# A minibinder for a carboxymuconolactone decarboxylase family protein

The binder covers a patch of helices and loops on its target, a carboxymuconolactone decarboxylase family protein from Actinomycetota. The patch mixes nonpolar side chains with acidic and other polar groups. All structures and binding effects here are computed, not measured.

Target sequence: MPTPTVPDEPWIATVAPADATGLLAEAYQRQIDAIGEVTALTQSGSLYPELVDQRLRLYAVVDATPTRIPDHVRRVLALLTSVINGCLFCTVGHTERLVAAGLEDLADAVRRDPDGFRTGTESEDALYDYARVLVRTPGQVRREHVDRLRAAGWEDGDVLDANNLVAYYGYINRVASGLGLQREA

Starting 63-residue binder: MTAKEIFLELLEKFKEYGDIEYFYEAENILREYKKEFTKEEYEKLDIELNKEYLKQLKKKKEQ

Predicted complex (target, then binder):
Amino acid sequence: MPTPTVPDEPWIATVAPADATGLLAEAYQRQIDAIGEVTALTQSGSLYPELVDQRLRLYAVVDATPTRIPDHVRRVLALLTSVINGCLFCTVGHTERLVAAGLEDLADAVRRDPDGFRTGTESEDALYDYARVLVRTPGQVRREHVDRLRAAGWEDGDVLDANNLVAYYGYINRVASGLGLQREA
Amino acid sequence: MTAKEIFLELLEKFKEYGDIEYFYEAENILREYKKEFTKEEYEKLDIELNKEYLKQLKKKKEQ
Repeated sequence: MPTPTVPDEPWIATVAPADATGLLAEAYQRQIDAIGEVTALTQSGSLYPELVDQRLRLYAVVDATPTRIPDHVRRVLALLTSVINGCLFCTVGHTERLVAAGLEDLADAVRRDPDGFRTGTESEDALYDYARVLVRTPGQVRREHVDRLRAAGWEDGDVLDANNLVAYYGYINRVASGLGLQREA
Repeated sequence: MTAKEIFLELLEKFKEYGDIEYFYEAENILREYKKEFTKEEYEKLDIELNKEYLKQLKKKKEQ
């Protein structure tokens, strides 16, 4: 079944980069300086410039979290979260990052079977199982899930990174999906 | 030894032994010493490491 084509624009009014002033223009310029564009996600909050500013700052902190979790595992955690939540906009974005890193096969495997995907490396699979419970049923997360991460060699800072990363992208998934942000696959 | 020389040694050990700890150590070198690589060099080495990860993953699934 082909994936439906979805619009790139949010369902609410936004302020385009060419029309932005003050704090919003400064925040937009920061994203342009970093990645060469102002994304639809960033623009989705533009009726409230402080929201845009703070979301970009939060992303920077989340992205720079001190951690021993490899970059590709962090990307898979974000992709897994987004696939489970049905956020096409976010799924496309995380897929693109994995493809750019030479990991398209990994992204394909996660999208094909988010619940069953495994690498066979316990340290990685423990994180993926933790993420699944945290995304789907956060009230069912138990100490045993964290104990498994520690037994696999992850330290408390790594556990915090995984926890916060999954929660952060769960937030972004809701922002994007709730305002109709979509991207072509 | 330079960061690049250390990385390449770890990559060769990862290719030879398939032990994920060599991958994690190599990835850590790239991250911790990022300023010692040009942008182009960093991206090339990162992709090379990730492609080896995929090769090792395929080997495990075939067993």

Each variant is built on the reference, the best design so far, and compared with it. Every change is to the binder.

## 1. Position 53

Problem: What is Y53->H likely to do to binding?

Solution: Likely diminish it greatly. In helix 3, Y53 rests against the target's H72 and E124 and hydrogen-bonds to both. With histidine, no reliable bound arrangement emerges, perhaps because the shorter side chain cannot span them. Y53 stays.

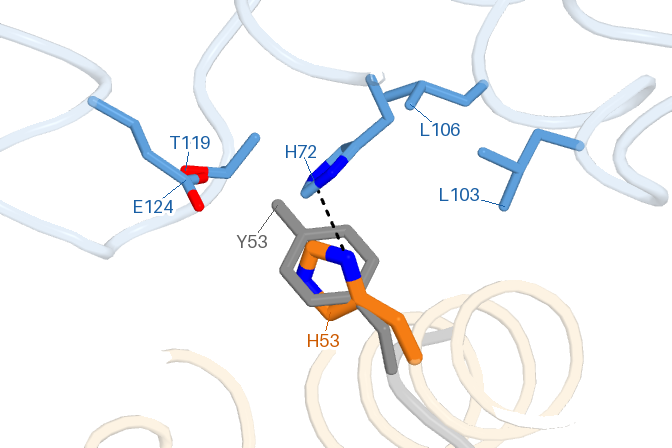
Y53->H near target H72 and E124, with the old side chain gray, the new one orange and target residues blue. These views use one predicted model apiece and draw its polar contacts as dashes; some don't hold up in repeat predictions, and the text doesn't count them.

## 2. Position 53

Problem: Up, down or flat: binding after Y53->L?

Solution: Far down, by prediction. Leucine has neither the ring nor the hydroxyl that tyrosine offers target H72 and E124, and the binder's placement is again uncertain. The change is dropped.

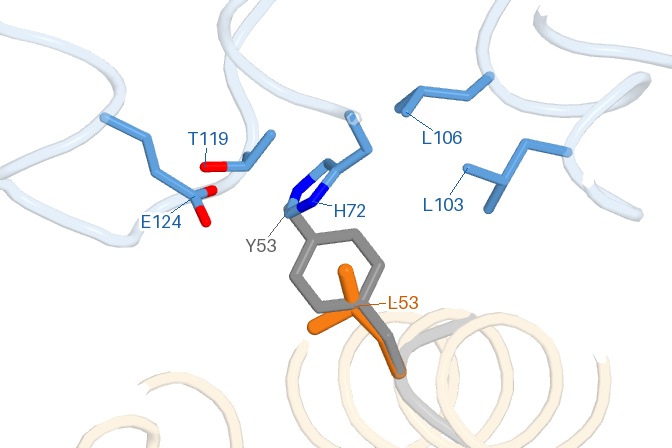
Y53->L, laid onto the earlier design's pose, near target H72 and E124.

## 3. Position 23

Problem: Would F23->N make the binder better?

Solution: Probably, yes. In helix 2, F23 leans on target H72, which asparagine only grazes. Meanwhile, binder Y24 gains contact with target W154. A small shift in seating may help, though the contacts leave the cause open. This becomes the reference.

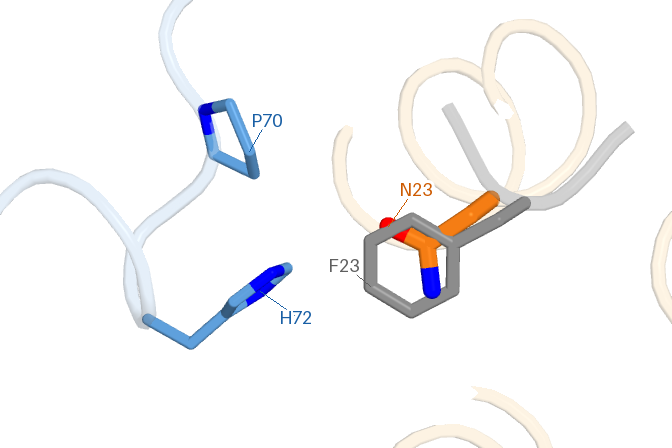
F23->N beside target P70 and H72.

## 4. Positions 8 and 23

Problem: In your opinion, do L8->E and N23->Y together push affinity up or down?

Solution: Neither direction, the model suggests. Position 8, in helix 1, has no lasting target contact either way. Y23 reaches target P70 and H72 and hydrogen-bonds to the latter, but binder Y24 loses a hydrogen bond to target E124. Gains and losses may cancel. Neither change is kept.

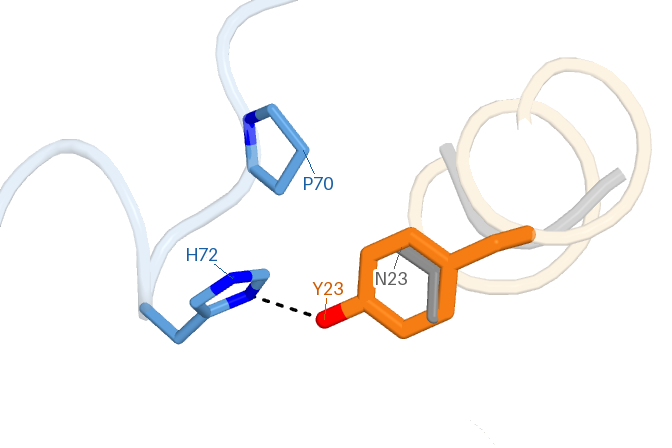
N23->Y beside target P70 and H72.

## 5. Position 46

Problem: How would you summarise the binding consequence of D46->V?

Solution: Enhanced binding is predicted. Both side chains, in helix 3, merely brush target A101. However, binder E27 now nestles against target D71 without its earlier unfavorable charge pairing. Shedding a negative charge may also suit this partly acidic surface. V46 joins the reference.

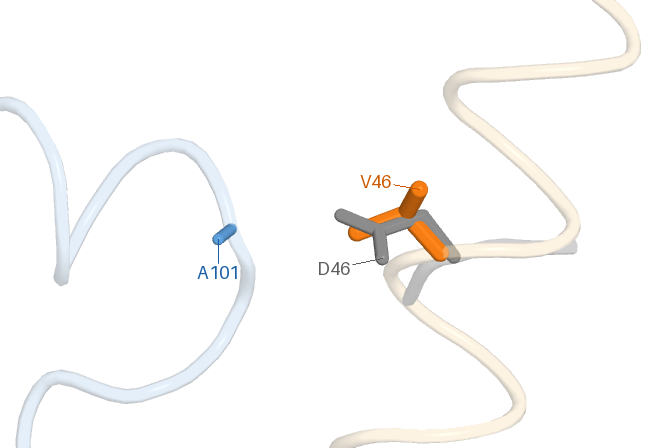
D46->V beside target A101.

## 6. Position 57

Problem: What happens to affinity when L57->F is introduced?

Solution: Predicted affinity falls. Both residues lie against target T119 from helix 3, so the contacts offer no explanation. The rigid ring may fit this loop less well. L57 stays.

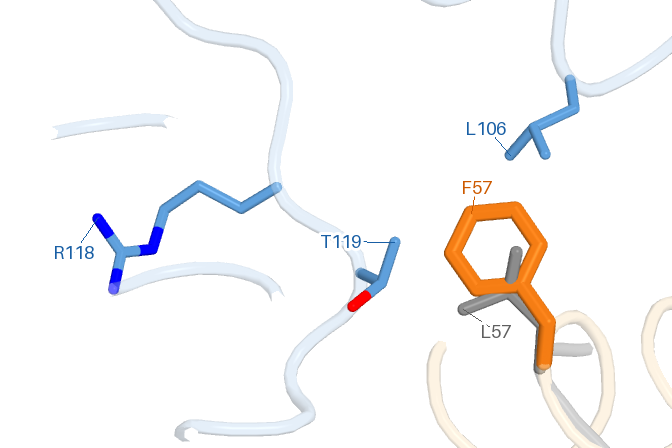
L57->F near target L106, R118 and T119.

## 7. Positions 27 and 54

Problem: What are E27->R and L54->F likely to do to binding?

Solution: Likely weaken it sharply. In helix 2, E27 touches target P70 and D71 and hydrogen-bonds to the D71 backbone; arginine engages H72 instead. In helix 3, F54 leaves target L103 for D105 and L106. Binder Y24 loses its hold on target S123 and W154, and binder R31 its bond to the target's T67 backbone. The larger side chains may unseat the binder, but neither can be blamed alone. Both are dropped.

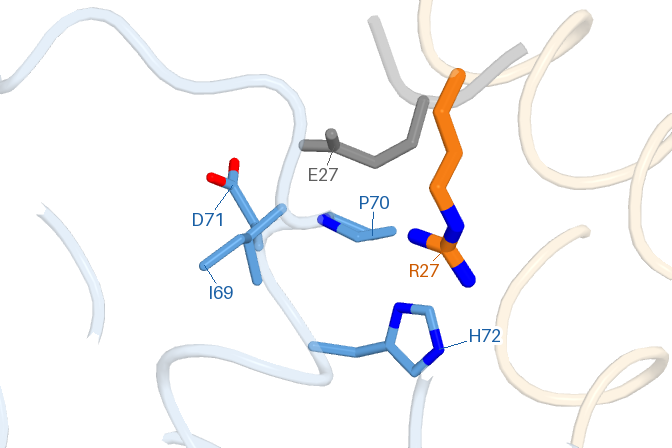
E27->R beside target I69, P70, D71 and H72.

## 8. Position 20

Problem: Does binding go up, go down or stay flat after I20->E?

Solution: Down, in the model. I20, in helix 2, sits against target T121. Glutamate gives up that contact and puts a negative charge near target E124, where repulsion is plausible. Binder Y24, Y53 and K60 also lose contacts. I20 stays.

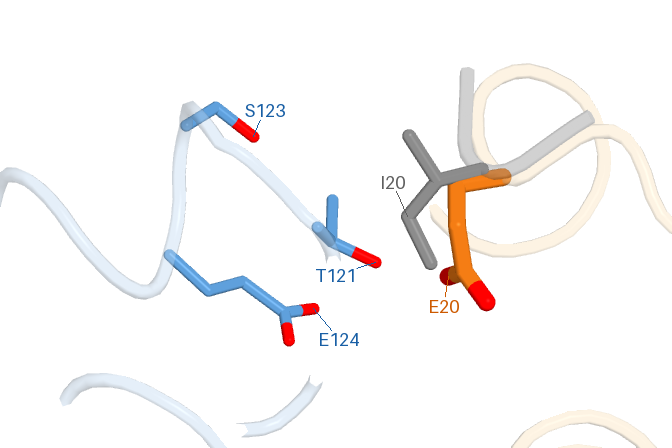
I20->E near target T121, S123 and E124.

## 9. Positions 27 and 53

Problem: Would E27->Q with Y53->L improve the binder?

Solution: Probably not; it looks worse. Q27 retains target P70 and the D71 backbone bond, and adds a bond to H72. L53 keeps H72 but loses L106 and E124, while binder I20 and Y24 also shed contacts. Variant 2 makes leucine the likelier cause, though glutamine is untested alone. Neither is kept.

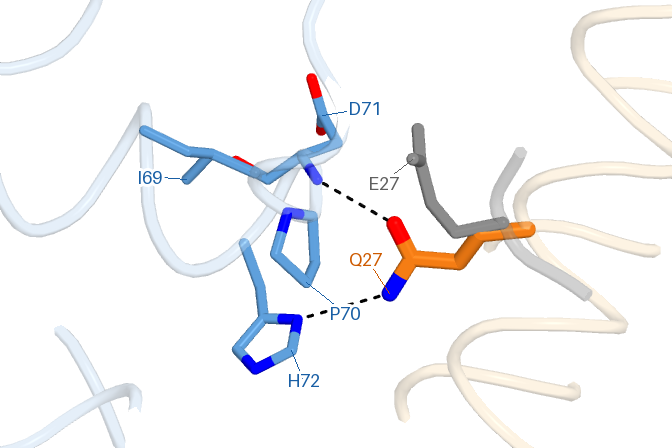
E27->Q beside target I69, P70, D71 and H72.

## 10. Position 24

Problem: Which way do you think Y24->F pushes affinity?

Solution: Neither way, by prediction. Y24, in helix 2, lies against target P70 and W154 and hydrogen-bonds to S123 and E124. Phenylalanine forfeits those bonds but keeps the ring contacts and also presses against E124. The hydroxyl appears dispensable. The reference stands.

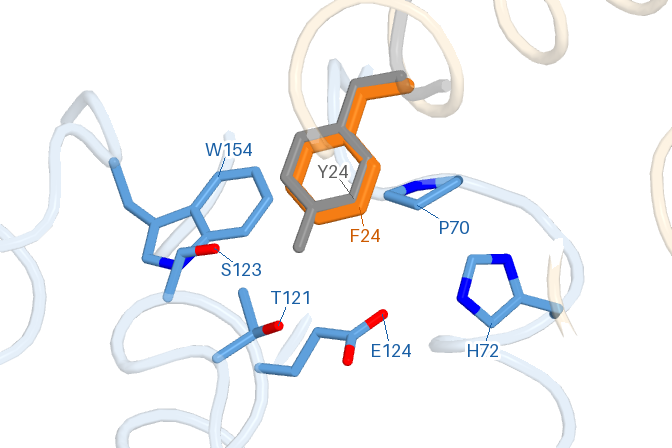
Y24->F among target P70, S123, E124 and W154.

## 11. Position 24

Problem: In brief, what does Y24->Q mean for binding?

Solution: Reduced binding is expected. Glutamine keeps target P70 but loses W154 and the bonds to S123 and E124, and a new salt bridge from binder R31 to target D71 does not compensate. Since phenylalanine is tolerated, the missing ring probably matters most. Y24 stays.

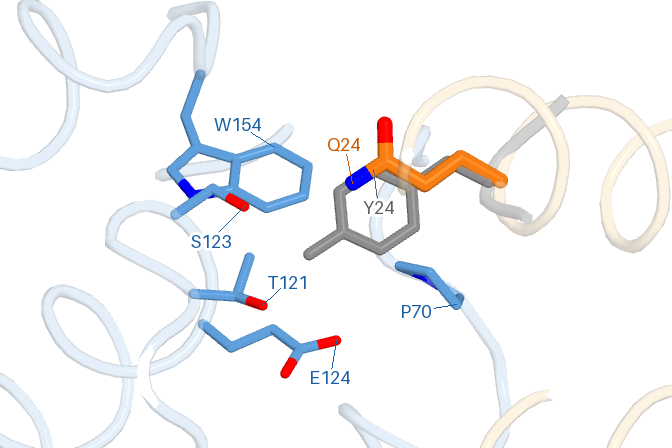
Y24->Q among target P70, S123, E124 and W154.

## 12. Position 50

Problem: What happens to affinity with N50->G?

Solution: Computed affinity holds steady. N50, in helix 3, hydrogen-bonds to the target's A101 backbone and touches L103, whereas glycine only skims this stretch. New bonds from binder E27 to target H72 may offset the loss. N50 is retained.

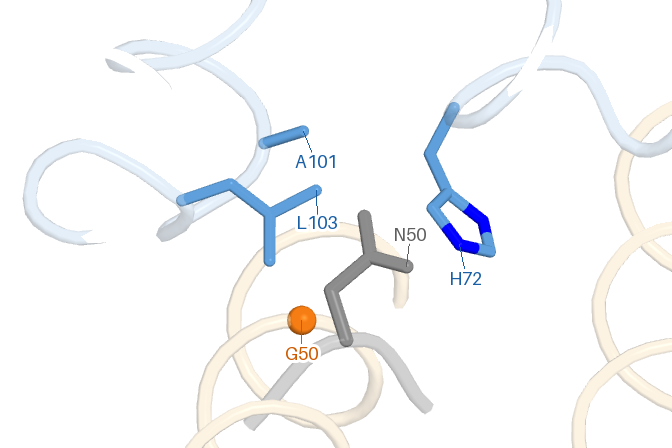
N50->G near target H72, A101 and L103.

## 13. Positions 24 and 54

Problem: What are Y24->F and L54->M likely to do to binding?

Solution: Likely little. F24 again keeps target P70 and W154 without tyrosine's hydrogen bonds. M54 retains target L103 and extends to D105 and L106, suggesting that a flexible nonpolar chain fits here. The reference stands.

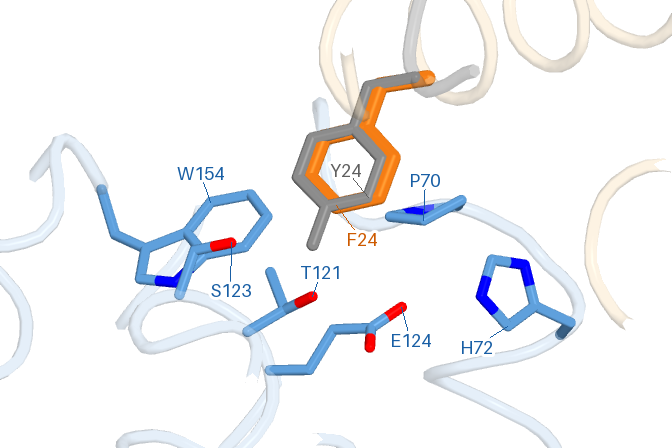
Y24->F among target P70, S123, E124 and W154.

## 14. Positions 24 and 46

Problem: Up, down or flat: binding after Y24->H and V46->Y?

Solution: Up, by prediction. H24 keeps a ring against target P70 and W154, and both touches and hydrogen-bonds to E124. Where valine only brushes target A101, Y46 settles against it and bonds to the H72 backbone. Binder E27 also gains bonds to H72, although its charge again lies near target D71. The changes arrive together, so credit cannot be divided. Both enter the reference.

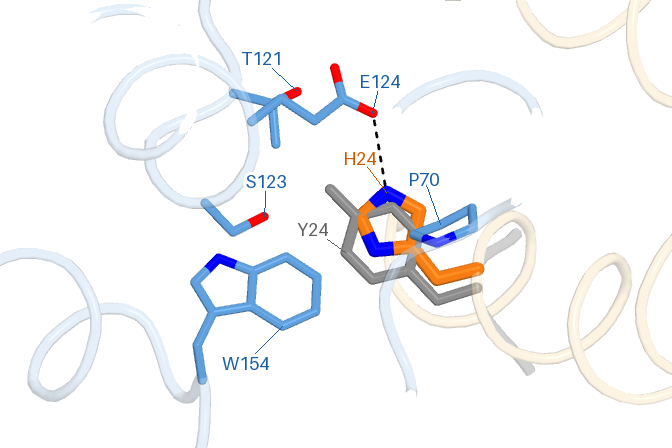
Y24->H among target P70, S123, E124 and W154.

## 15. Positions 28 and 60

Problem: Would N28->D with K60->E make the binder better?

Solution: Probably not; it looks far worse. In helix 2, N28 lies against target R68 and hydrogen-bonds to its backbone, while aspartate hardly reaches it. In helix 3, K60 touches target G120 and bonds to T121, while glutamate makes no lasting contact. Either loss could matter, as could the added negative charge. Both changes are dropped.

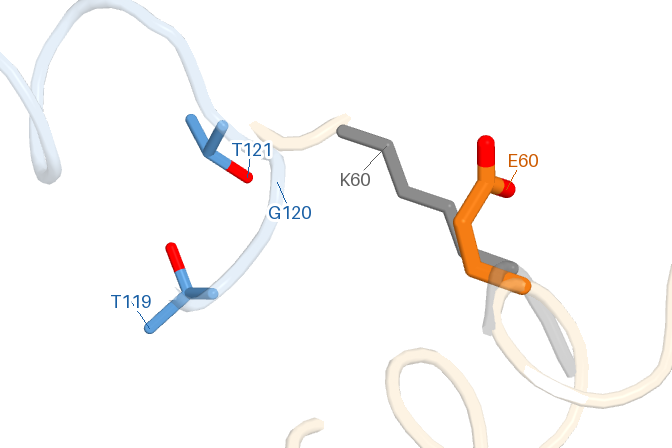
K60->E near target T119, G120 and T121.

## The resulting design

The best design is variant 14, which differs from the start by F23->N, Y24->H and D46->Y. It is predicted to bind far better than the start, with a confidently modelled interface.

Final sequence: MTAKEIFLELLEKFKEYGDIEYNHEAENILREYKKEFTKEEYEKLYIELNKEYLKQLKKKKEQ

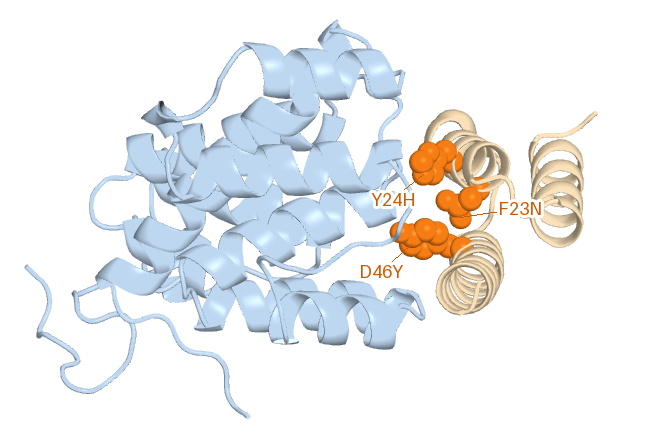
The final complex, with the target pale blue, the binder pale orange and side chains that differ from the start as orange spheres.

## What this target wants

On binder helix 2, the predictions favor nonpolar I20 against target T121 and an aromatic ring at 24 against P70 and W154. E27, N28 and R31 supply hydrogen bonds to the target backbone from T67 to H72. A small polar residue suffices at 23.

On helix 3, they favor tyrosine at 53, spanning target H72, L106 and E124, and an uncharged residue at 46 beside A101. Leucine or methionine suits 54 against target L103, and leucine suits 57 against T119. Binder K58 pairs with target D105 and K60 bonds to T121, while the N50 side chain seems optional.

The predictions argue against shrinking Y53, removing the ring at 24, placing an acid at 20 or putting phenylalanine at 57. They also disfavor R27 with F54 and D28 with E60, each tested only as a pair.